The target was the regulator of nucleoside diphosphate kinase from Pseudomonas: MRHAAPITVSTVDLPHLEQLLDELPEFGPIAEALDEELSRARVVPPEQIDSVVTMNSRVLCREADSGKEYQITLVYPRDAGEEGRVSVLAPAGSVLLGAHVGEILSWPVPGGKERRVELMSLETAVGRSDSHALSE

The starting binder was a nanobody of 118 residues: EVQLVESGGGLVQPGGSLRLSCAASDYLSSFSRVGWYRQAPGKGREFVAAIRSKGNTNYADSVKGRFTISRDNSKNTVYLQMNSLRAEDTAVYYCAARRYVSPQGLYWGQGTQVTVSS

Backbone model:
């Protein structure tokens, strides 16, 4: 649950995130946190998104302990399951949405430990005007 | 053109109860979410509770177990039942609603004062 400051969400992502929450049969803690975050969110057009993780962003993370770098794509739950695709309703995904480049993020992992990563860079899907760039 | 009208605020003793109402000028189903926020003197506006169009609810940690949000769709009204009130619950309480597809953000009511004082 991230409460220090309102996150920034695009006008494209907001209605889809709202629909996602409406379709859940039950809320868990992560869905409750997302709903609260959206209520406080600063909503801007996608072309005004700068250095902020949005839905379908590809992010390069560096794990604090090992220095290992890996890529995560933040996705809606129906698109998760393949390596590197992390649902916005998963622990890692819930802290990624709205994060800034350079931010240190952490989330719980099995065994009572926390994973800590630095957000090294990101590429949003929404800020590009070239349609073939979204065909990946 | 969306109007939200709060009522039910007042003065109450610590440990007491109050029920706030928020009457909407449009069907509740036209909003993805209706909720309550509060603002104490000298503080920012903070989230209290919300209910989504499909019925799921969410609460701030500071009010869980004491406050209950509910709705009556036939009256286009959302309620906040506040029990076990404490001095720190003293604030102006605002109803706020969001539509599914609008970039508008939240529509706000005028607020209703809740004062918890011995």
């Amino acid at each position: 649950m991230r409460h220090a400051a309102p996150i920034t969400v695009s006008t494209v992502d907001l209605p889809h995130l709202e629909q996602l929450l409406d379709e859940l049969p039950e809320f868990g803690p992560i869905a409750e946190a997302l709903d609260e975050e959206l209520s406080r969110a600063r909503v801007v057009p996608p072309e005004q998104i700068d250095s902020v993780v949005t839905m379908n962003s590809r992010v390069l993370c560096r794990e604090a302990d090992s220095g290992k770098e890996y890529q995560i794509t933040l996705v809606y739950p129906r698109d998760a399951g393949e390596e590197g695709r992390v649902s916005v309703l998963a622990p890692a995904g819930s802290v990624l949405l709205g994060a800034h480049v350079g931010e240190i993020l952490s989330w719980p992992v099995p065994g009572g430990k926390e994973r800590r990563v630095e957000l090294m860079s990101l590429e949003t899907a929404v800020g590009r005007s070239d349609s073939h760039a979204l065909s990946e | 053109e969306v109007q939200l009208v709060e009522s039910g605020g007042g003065l109450v003793q610590p440990g007491g109860s109050l029920r706030l109402s928020c009457a909407a000028s449009d069907y509740l189903s036209s909003f993805s979410r209706v909720g309550w926020y509060r603002q104490a003197p000298g503080k920012g506006r903070e989230f209290v509770a919300a209910i989504r169009s499909k019925g799921n609810t969410n609460y701030a940690d500071s009010v869980k177990g004491r406050f209950t949000i509910s709705r009556d769709n036939s009256k286009n009204t959302v309620y906040l039942q506040m029990n076990s009130l404490r001095a720190e619950d003293t604030a102006v309480y605002y109803c706020a609603a969001r539509r599914y597809v609008s970039p508008q953000g939240l529509y706000w009511g005028q607020g209703t004062q809740v004062t918890v004082s011995s």

The site was a largely helical, acidic patch, where target Glu18, Asp22 and Asp35 lay alongside nonpolar Leu21 and Phe27 and polar Ser39. The nanobody met it with all three binding loops, CDR1 to CDR3, and part of its framework. Residues are numbered sequentially along each chain, not by an antibody scheme. Every structure and change in binding here was computed, not measured.

## Step 1: Lys54 to Tyr

We begin in the binder's CDR2, where Lys54 rested against target Asp22. All told, the Lys54 to Tyr variant was predicted to bind more weakly than the starting design, our first baseline. It had no reliable pose, but losing a positive charge beside an acid was a plausible cost.

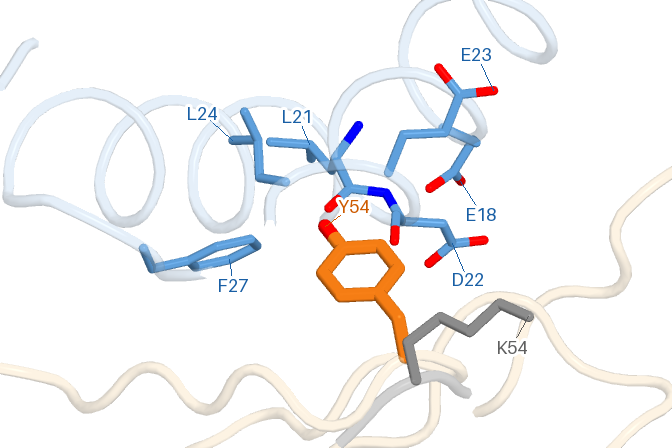
Lys54 to Tyr on the earlier pose, with the old side chain gray, the new one orange and target residues, including Asp22 and Leu24, blue. Each close-up shows one of several predicted models, with close polar atoms joined by dashes; only those that persist from model to model count as bonds in the text.

## Step 2: Ser32 to Leu

In CDR1, binder Ser32 made a hydrogen bond to target Glu18. For Ser32 to Leu, the predicted outcome was a loss of affinity. The new contacts were uncertain. Leucine lacks serine's hydroxyl, and it may also have been too large for the space.

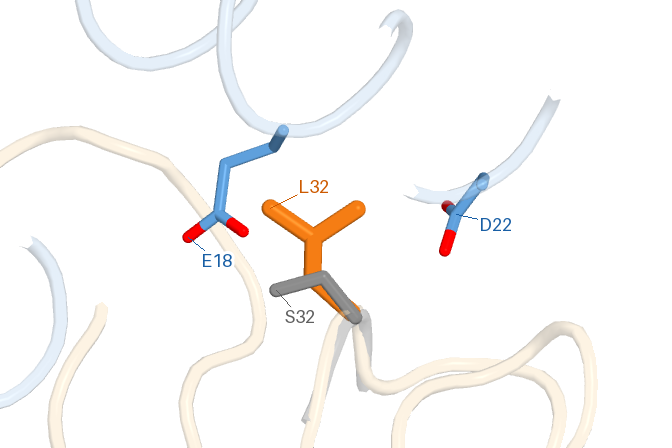
Ser32 to Leu, laid onto the earlier pose beside target Glu18 and Asp22.

## Step 3: Arg52 to Thr

Binder Arg52, in CDR2, formed salt bridges with target Glu18, Asp22 and Asp35, hydrogen-bonded to the Glu18 backbone, and lay against Leu21 and Phe27. Set against the baseline, the Arg52 to Thr variant was a weaker predicted binder. It could not be placed with confidence. A short, neutral threonine presumably could not span those acids.

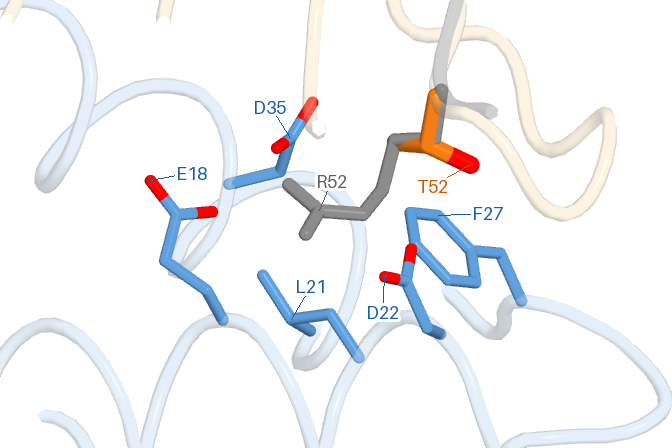
Arg52 to Thr on the earlier pose, among target Glu18, Asp22 and Asp35.

## Step 4: Arg52 to Thr and Asn58 to Ile

The same replacement of the acid-bridging arginine now came with Asn58 to Ile, at a CDR2 residue that hydrogen-bonded to the backbone of target Glu32. In silico, affinity declined relative to the baseline. No dependable pose emerged. Since Thr52 had been unfavorable alone, we cannot say what the isoleucine contributed.

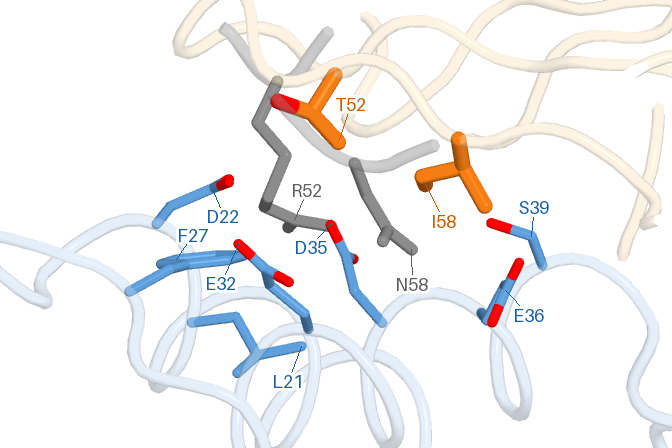
Arg52 to Thr and Asn58 to Ile, with target Asp22, Glu32 and Asp35.

## Step 5: Arg52 to Lys

Lysine kept the positive charge that binder Arg52 presented to the target's acids. Introduced into the baseline, Arg52 to Lys produced a loss in predicted binding. Its contacts were unresolved, but charge alone seemed insufficient. Arginine's flat guanidinium group can share hydrogen bonds across a wider span than lysine's single amine.

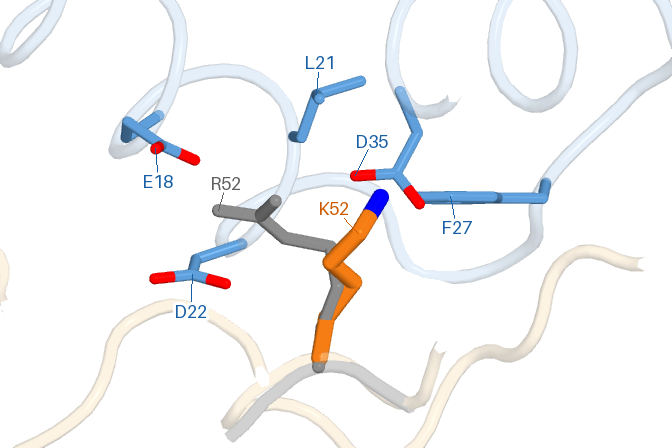
Arg52 to Lys, overlaid on the earlier pose near target Glu18, Asp22 and Asp35.

## Step 6: Ser32 to Phe and Leu106 to Ile

Binder Ser32 bonded to target Glu18, while Leu106, in CDR3, only grazed target Ser39. The computed effect of Ser32 to Phe with Leu106 to Ile was detrimental to affinity. The pose was uncertain. Crowding at position 32 would fit the earlier leucine result, although neither of these replacements was tested alone.

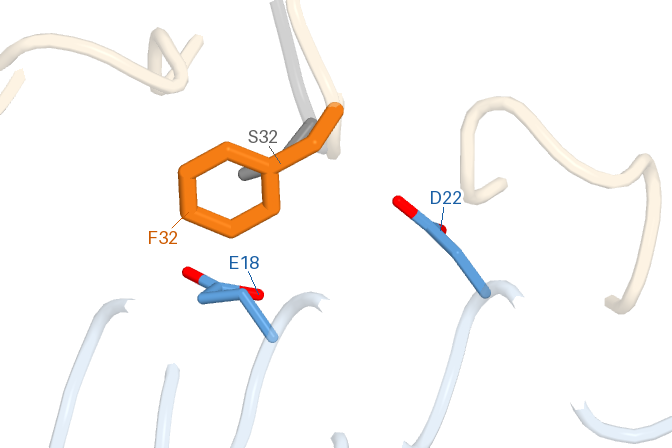
Ser32 to Phe on the earlier pose, with target Glu18 and Asp22.

## Step 7: Lys54 to His

Back in CDR2, histidine replaced the lysine that leaned on target Asp22. Overall, the Lys54 to His variant was expected to bind more weakly. There was no trustworthy pose to inspect. Histidine is mostly uncharged at neutral pH, so, like tyrosine, it probably complemented the acid poorly.

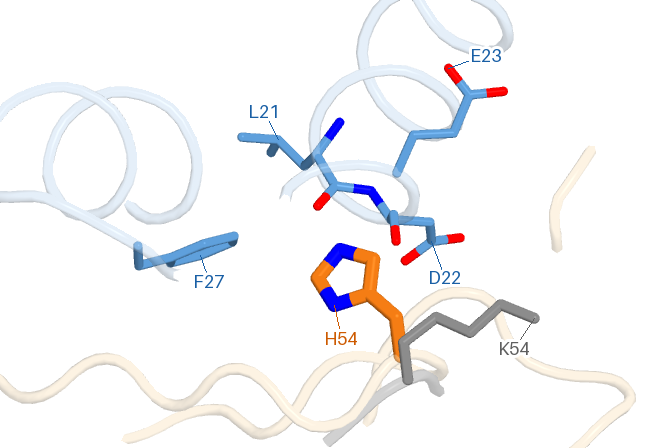
Lys54 to His, laid onto the earlier pose near target Asp22 and Glu23.

## Step 8: Arg99 to Gly

Binder Arg99, in CDR3, had no consistent contact with the target. For Arg99 to Gly, the prediction was a gain of affinity, and this became the baseline.

Glycine made no lasting contact either, but the pose shifted. Binder Arg33 gained a salt bridge to target Glu18 while losing its packing against Asp35. Framework Phe47 moved from target Glu36 to Ser39 and Arg40, and binder Asn56 lost its bond to the target's Leu24 backbone. Glycine's flexibility may have let the nanobody settle differently.

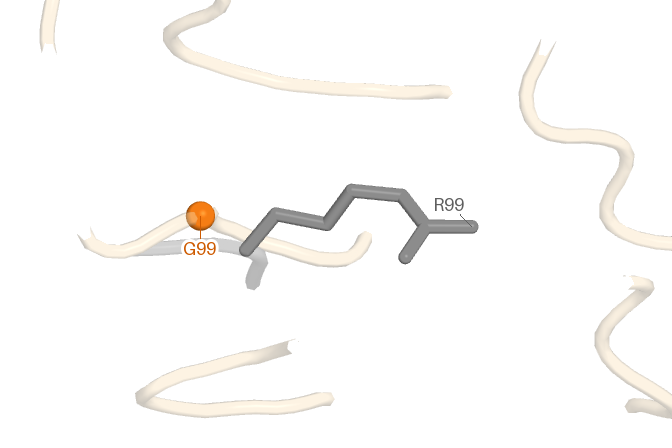
Arg99 to Gly, with no target residue near enough to draw.

## Step 9: Asn58 to Asp

In the shifted pose, binder Asn58 hydrogen-bonded to target Asp35 and Ser39 and touched Glu36. Compared with the new baseline, the Asn58 to Asp variant was a far weaker predicted binder. Its placement was unreliable. With side-chain size almost unchanged, repulsion from the target's acids was the likely cause.

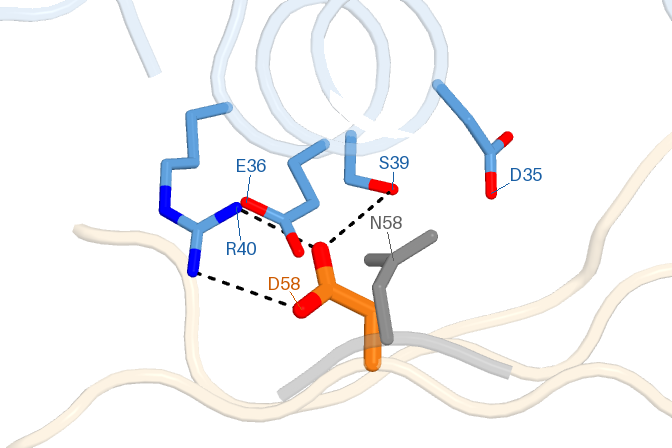
Asn58 to Asp beside target Asp35, Glu36 and Ser39.

## Step 10: Arg33 to Asn

Binder Arg33, in CDR1, formed salt bridges with target Glu18 and Asp35, touched Leu38 and bonded to Ser39. In silico, the Arg33 to Asn variant's affinity was on par with the baseline, which stayed in place.

Asparagine only brushed Glu18, Asp35 and Ser39, while binder Ser32 gained a hydrogen bond to target Asp22. That bond may have compensated, or the salt bridges may have been worth less than they appeared.

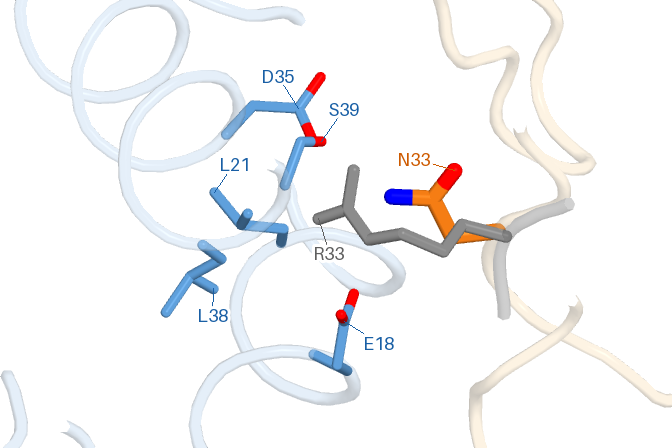
Arg33 to Asn with target Glu18, Asp35 and Ser39.

## Step 11: Arg52 to Lys

With Gly99 present, binder Arg52 still bridged target Glu18, Asp22 and Asp35. Introduced into this baseline, Arg52 to Lys produced a large loss in modelled binding. Again no pose was convincing, and again the result suggested that arginine's shape mattered beyond its charge.

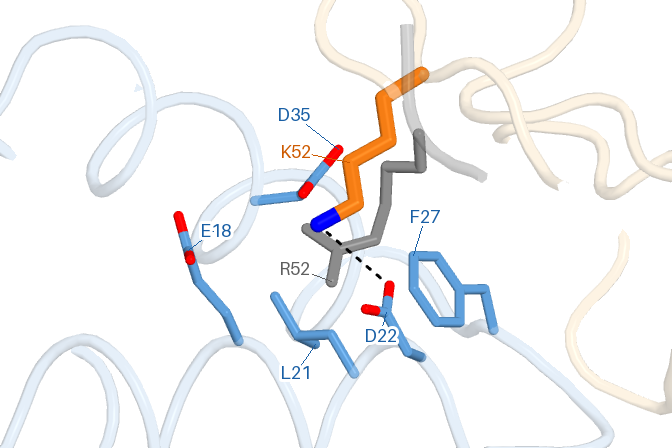
Arg52 to Lys among target Glu18, Asp22, Phe27 and Asp35.

## Step 12: Lys54 to Tyr

Binder Lys54 now hydrogen-bonded to the backbones of target Asp22 and Leu24, besides resting on Asp22. The expected effect of Lys54 to Tyr on affinity was strongly detrimental. New contacts could not be assigned, but a rigid, neutral ring probably could not stand in for a flexible chain tipped with a charged amine.

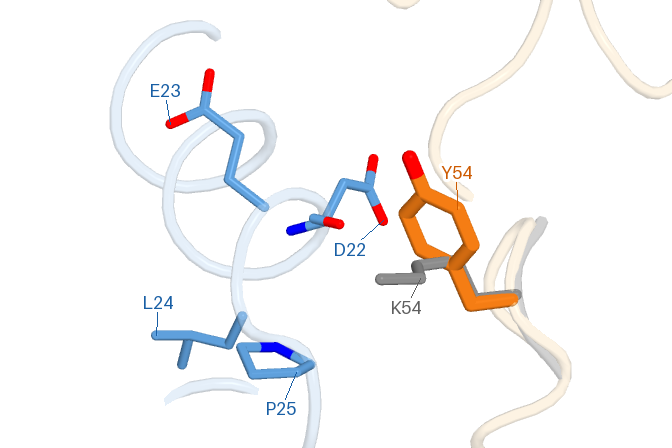
Lys54 to Tyr on the earlier pose, beside target Asp22 and Leu24.

## Step 13: Arg52 to Gly

Glycine removed the binder side chain that joined the target's acids and lay against Leu21 and Phe27. All told, the Arg52 to Gly variant was predicted to bind far more weakly. It had no well-defined pose, consistent with the removal of a central anchor.

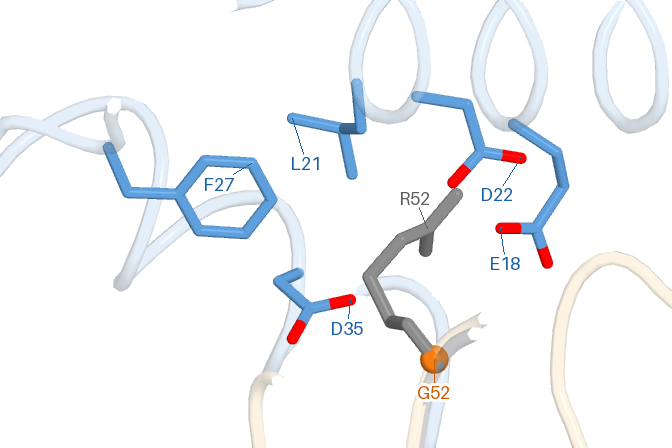
Arg52 to Gly, overlaid on the earlier pose with target Glu18, Leu21, Asp22, Phe27 and Asp35.

## Step 14: Tyr100 to Gly

In CDR3, binder Tyr100 lay against target Asp22 and hydrogen-bonded to it. For Tyr100 to Gly, the predicted outcome was a large loss of affinity. The resulting interface was uncertain. Losing the ring may have mattered, or a second glycine beside Gly99 may have left the loop too loose.

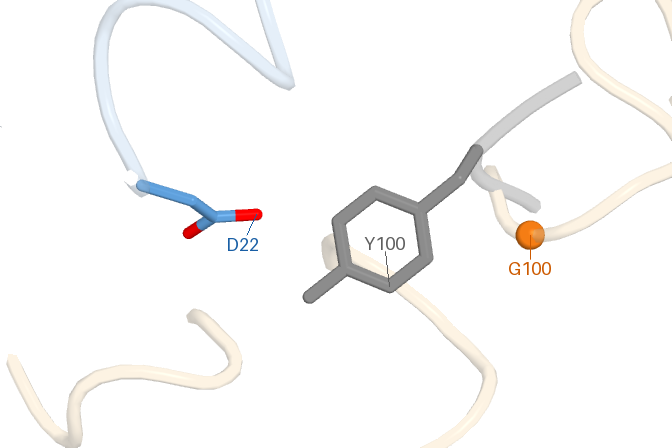
Tyr100 to Gly on the earlier pose, next to target Asp22.

## Step 15: Ser32 to Gly and Arg33 to Asn

Binder Ser32 rested against target Glu18, and Arg33 bridged Glu18 and Asp35. Set against the baseline, the variant with Ser32 to Gly and Arg33 to Asn was a far stronger predicted binder, and both replacements were carried forward.

Gly32 lightly touched target Asp22, and Asn33 hydrogen-bonded to Glu18. In CDR3, Arg98 gained contact with target Ser39, Val101 met target Pro15, and the Pro103 backbone bonded to target Thr11. Some contacts disappeared, including binder Tyr100's hydrogen bond to Asp22. Asn33 alone had changed little, so glycine seemed decisive, by itself or together with asparagine, perhaps by making room.

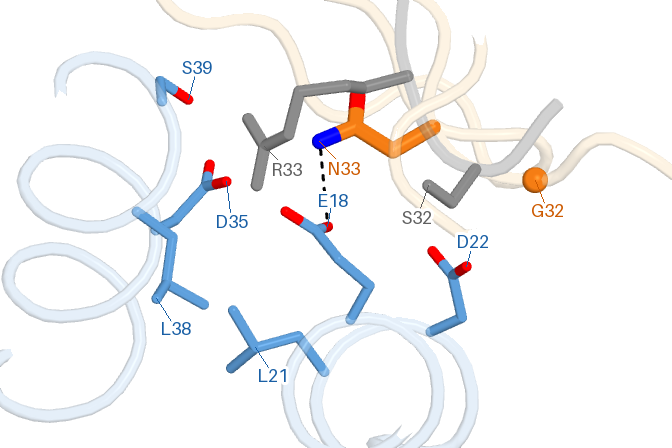
Ser32 to Gly and Arg33 to Asn, with target Glu18, Asp22, Asp35 and Ser39.

## Step 16: Ser102 to Met

Binder Ser102, in CDR3, made only glancing contact with target Thr11. In silico, the Ser102 to Met variant's affinity fell far below the baseline.

Methionine found no steady partner. Binder Tyr100 gained contact with target Gln19 and Asp22, but binder Asn33, Val101 and Pro103 lost their respective links to Glu18, Pro15 and Thr11. The longer side chain may have disturbed how the loop sat.

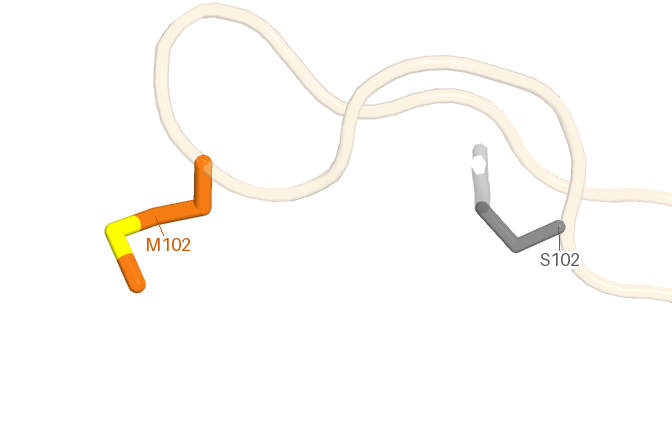
Ser102 to Met, with the old binder laid onto the new pose and no target residue close enough to draw.

## Step 17: Ser30 to Arg

Binder Ser30, in CDR1, had no regular partner on the target. Introduced into the baseline, Ser30 to Arg produced a gain in predicted binding and was kept.

Arginine had no regular partner either. Binder Asn33 gained a hydrogen bond to target Ser39 and binder Arg52 packed against Asp35, while binder Arg98 lost its salt bridge to Glu18. These contacts did not clearly explain the gain, though longer-range attraction to the acidic site may have helped.

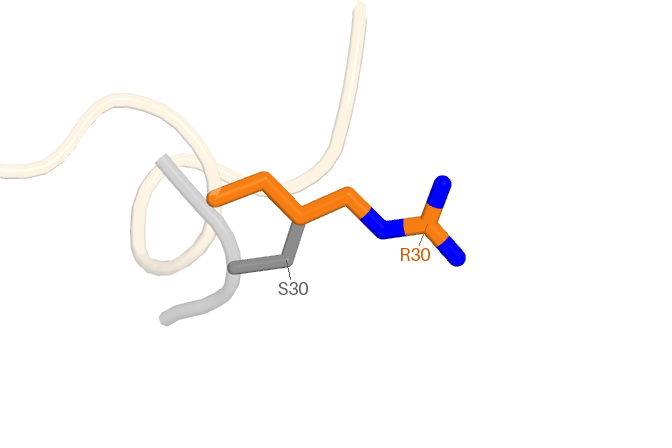
Ser30 to Arg, with no target residue within drawing range.

## What the predictions favored

The best design carried Ser30 to Arg, Ser32 to Gly, Arg33 to Asn and Arg99 to Gly. Its interface was confidently modelled, and its predicted binding was far better than at the start.

Its sequence was: EVQLVESGGGLVQPGGSLRLSCAASDYLSRFGNVGWYRQAPGKGREFVAAIRSKGNTNYADSVKGRFTISRDNSKNTVYLQMNSLRAEDTAVYYCAARGYVSPQGLYWGQGTQVTVSS

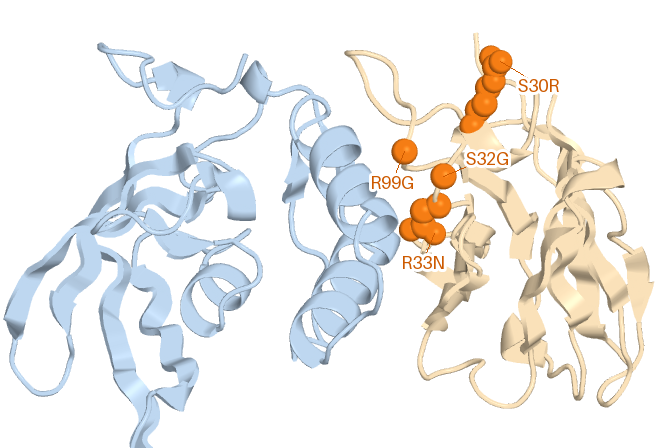
The whole final complex, with the target pale blue, the binder pale orange and side chains that differ from the start as orange spheres.

So what did this target want? The predictions favored a CDR2 matched to its acids: arginine at binder position 52 to span target Glu18, Asp22 and Asp35, lysine at 54 beside Asp22, and neutral asparagine at 58 for Asp35 and Ser39. Around that core, framework Tyr37 and Phe47 met target Ser39, binder Arg98 bonded to the target backbone at Leu38 and Ala41, and binder Val101 and Pro103 reached Thr11, although none of these was varied.

The gains came from outside CDR2, with glycine at 99, glycine at 32 paired with asparagine at 33, and arginine at 30. The predictions argued against replacing Arg52, even with lysine, and against rings at 54, an acid at 58, bulk at 32 or 102, and stripping Tyr100 down to glycine.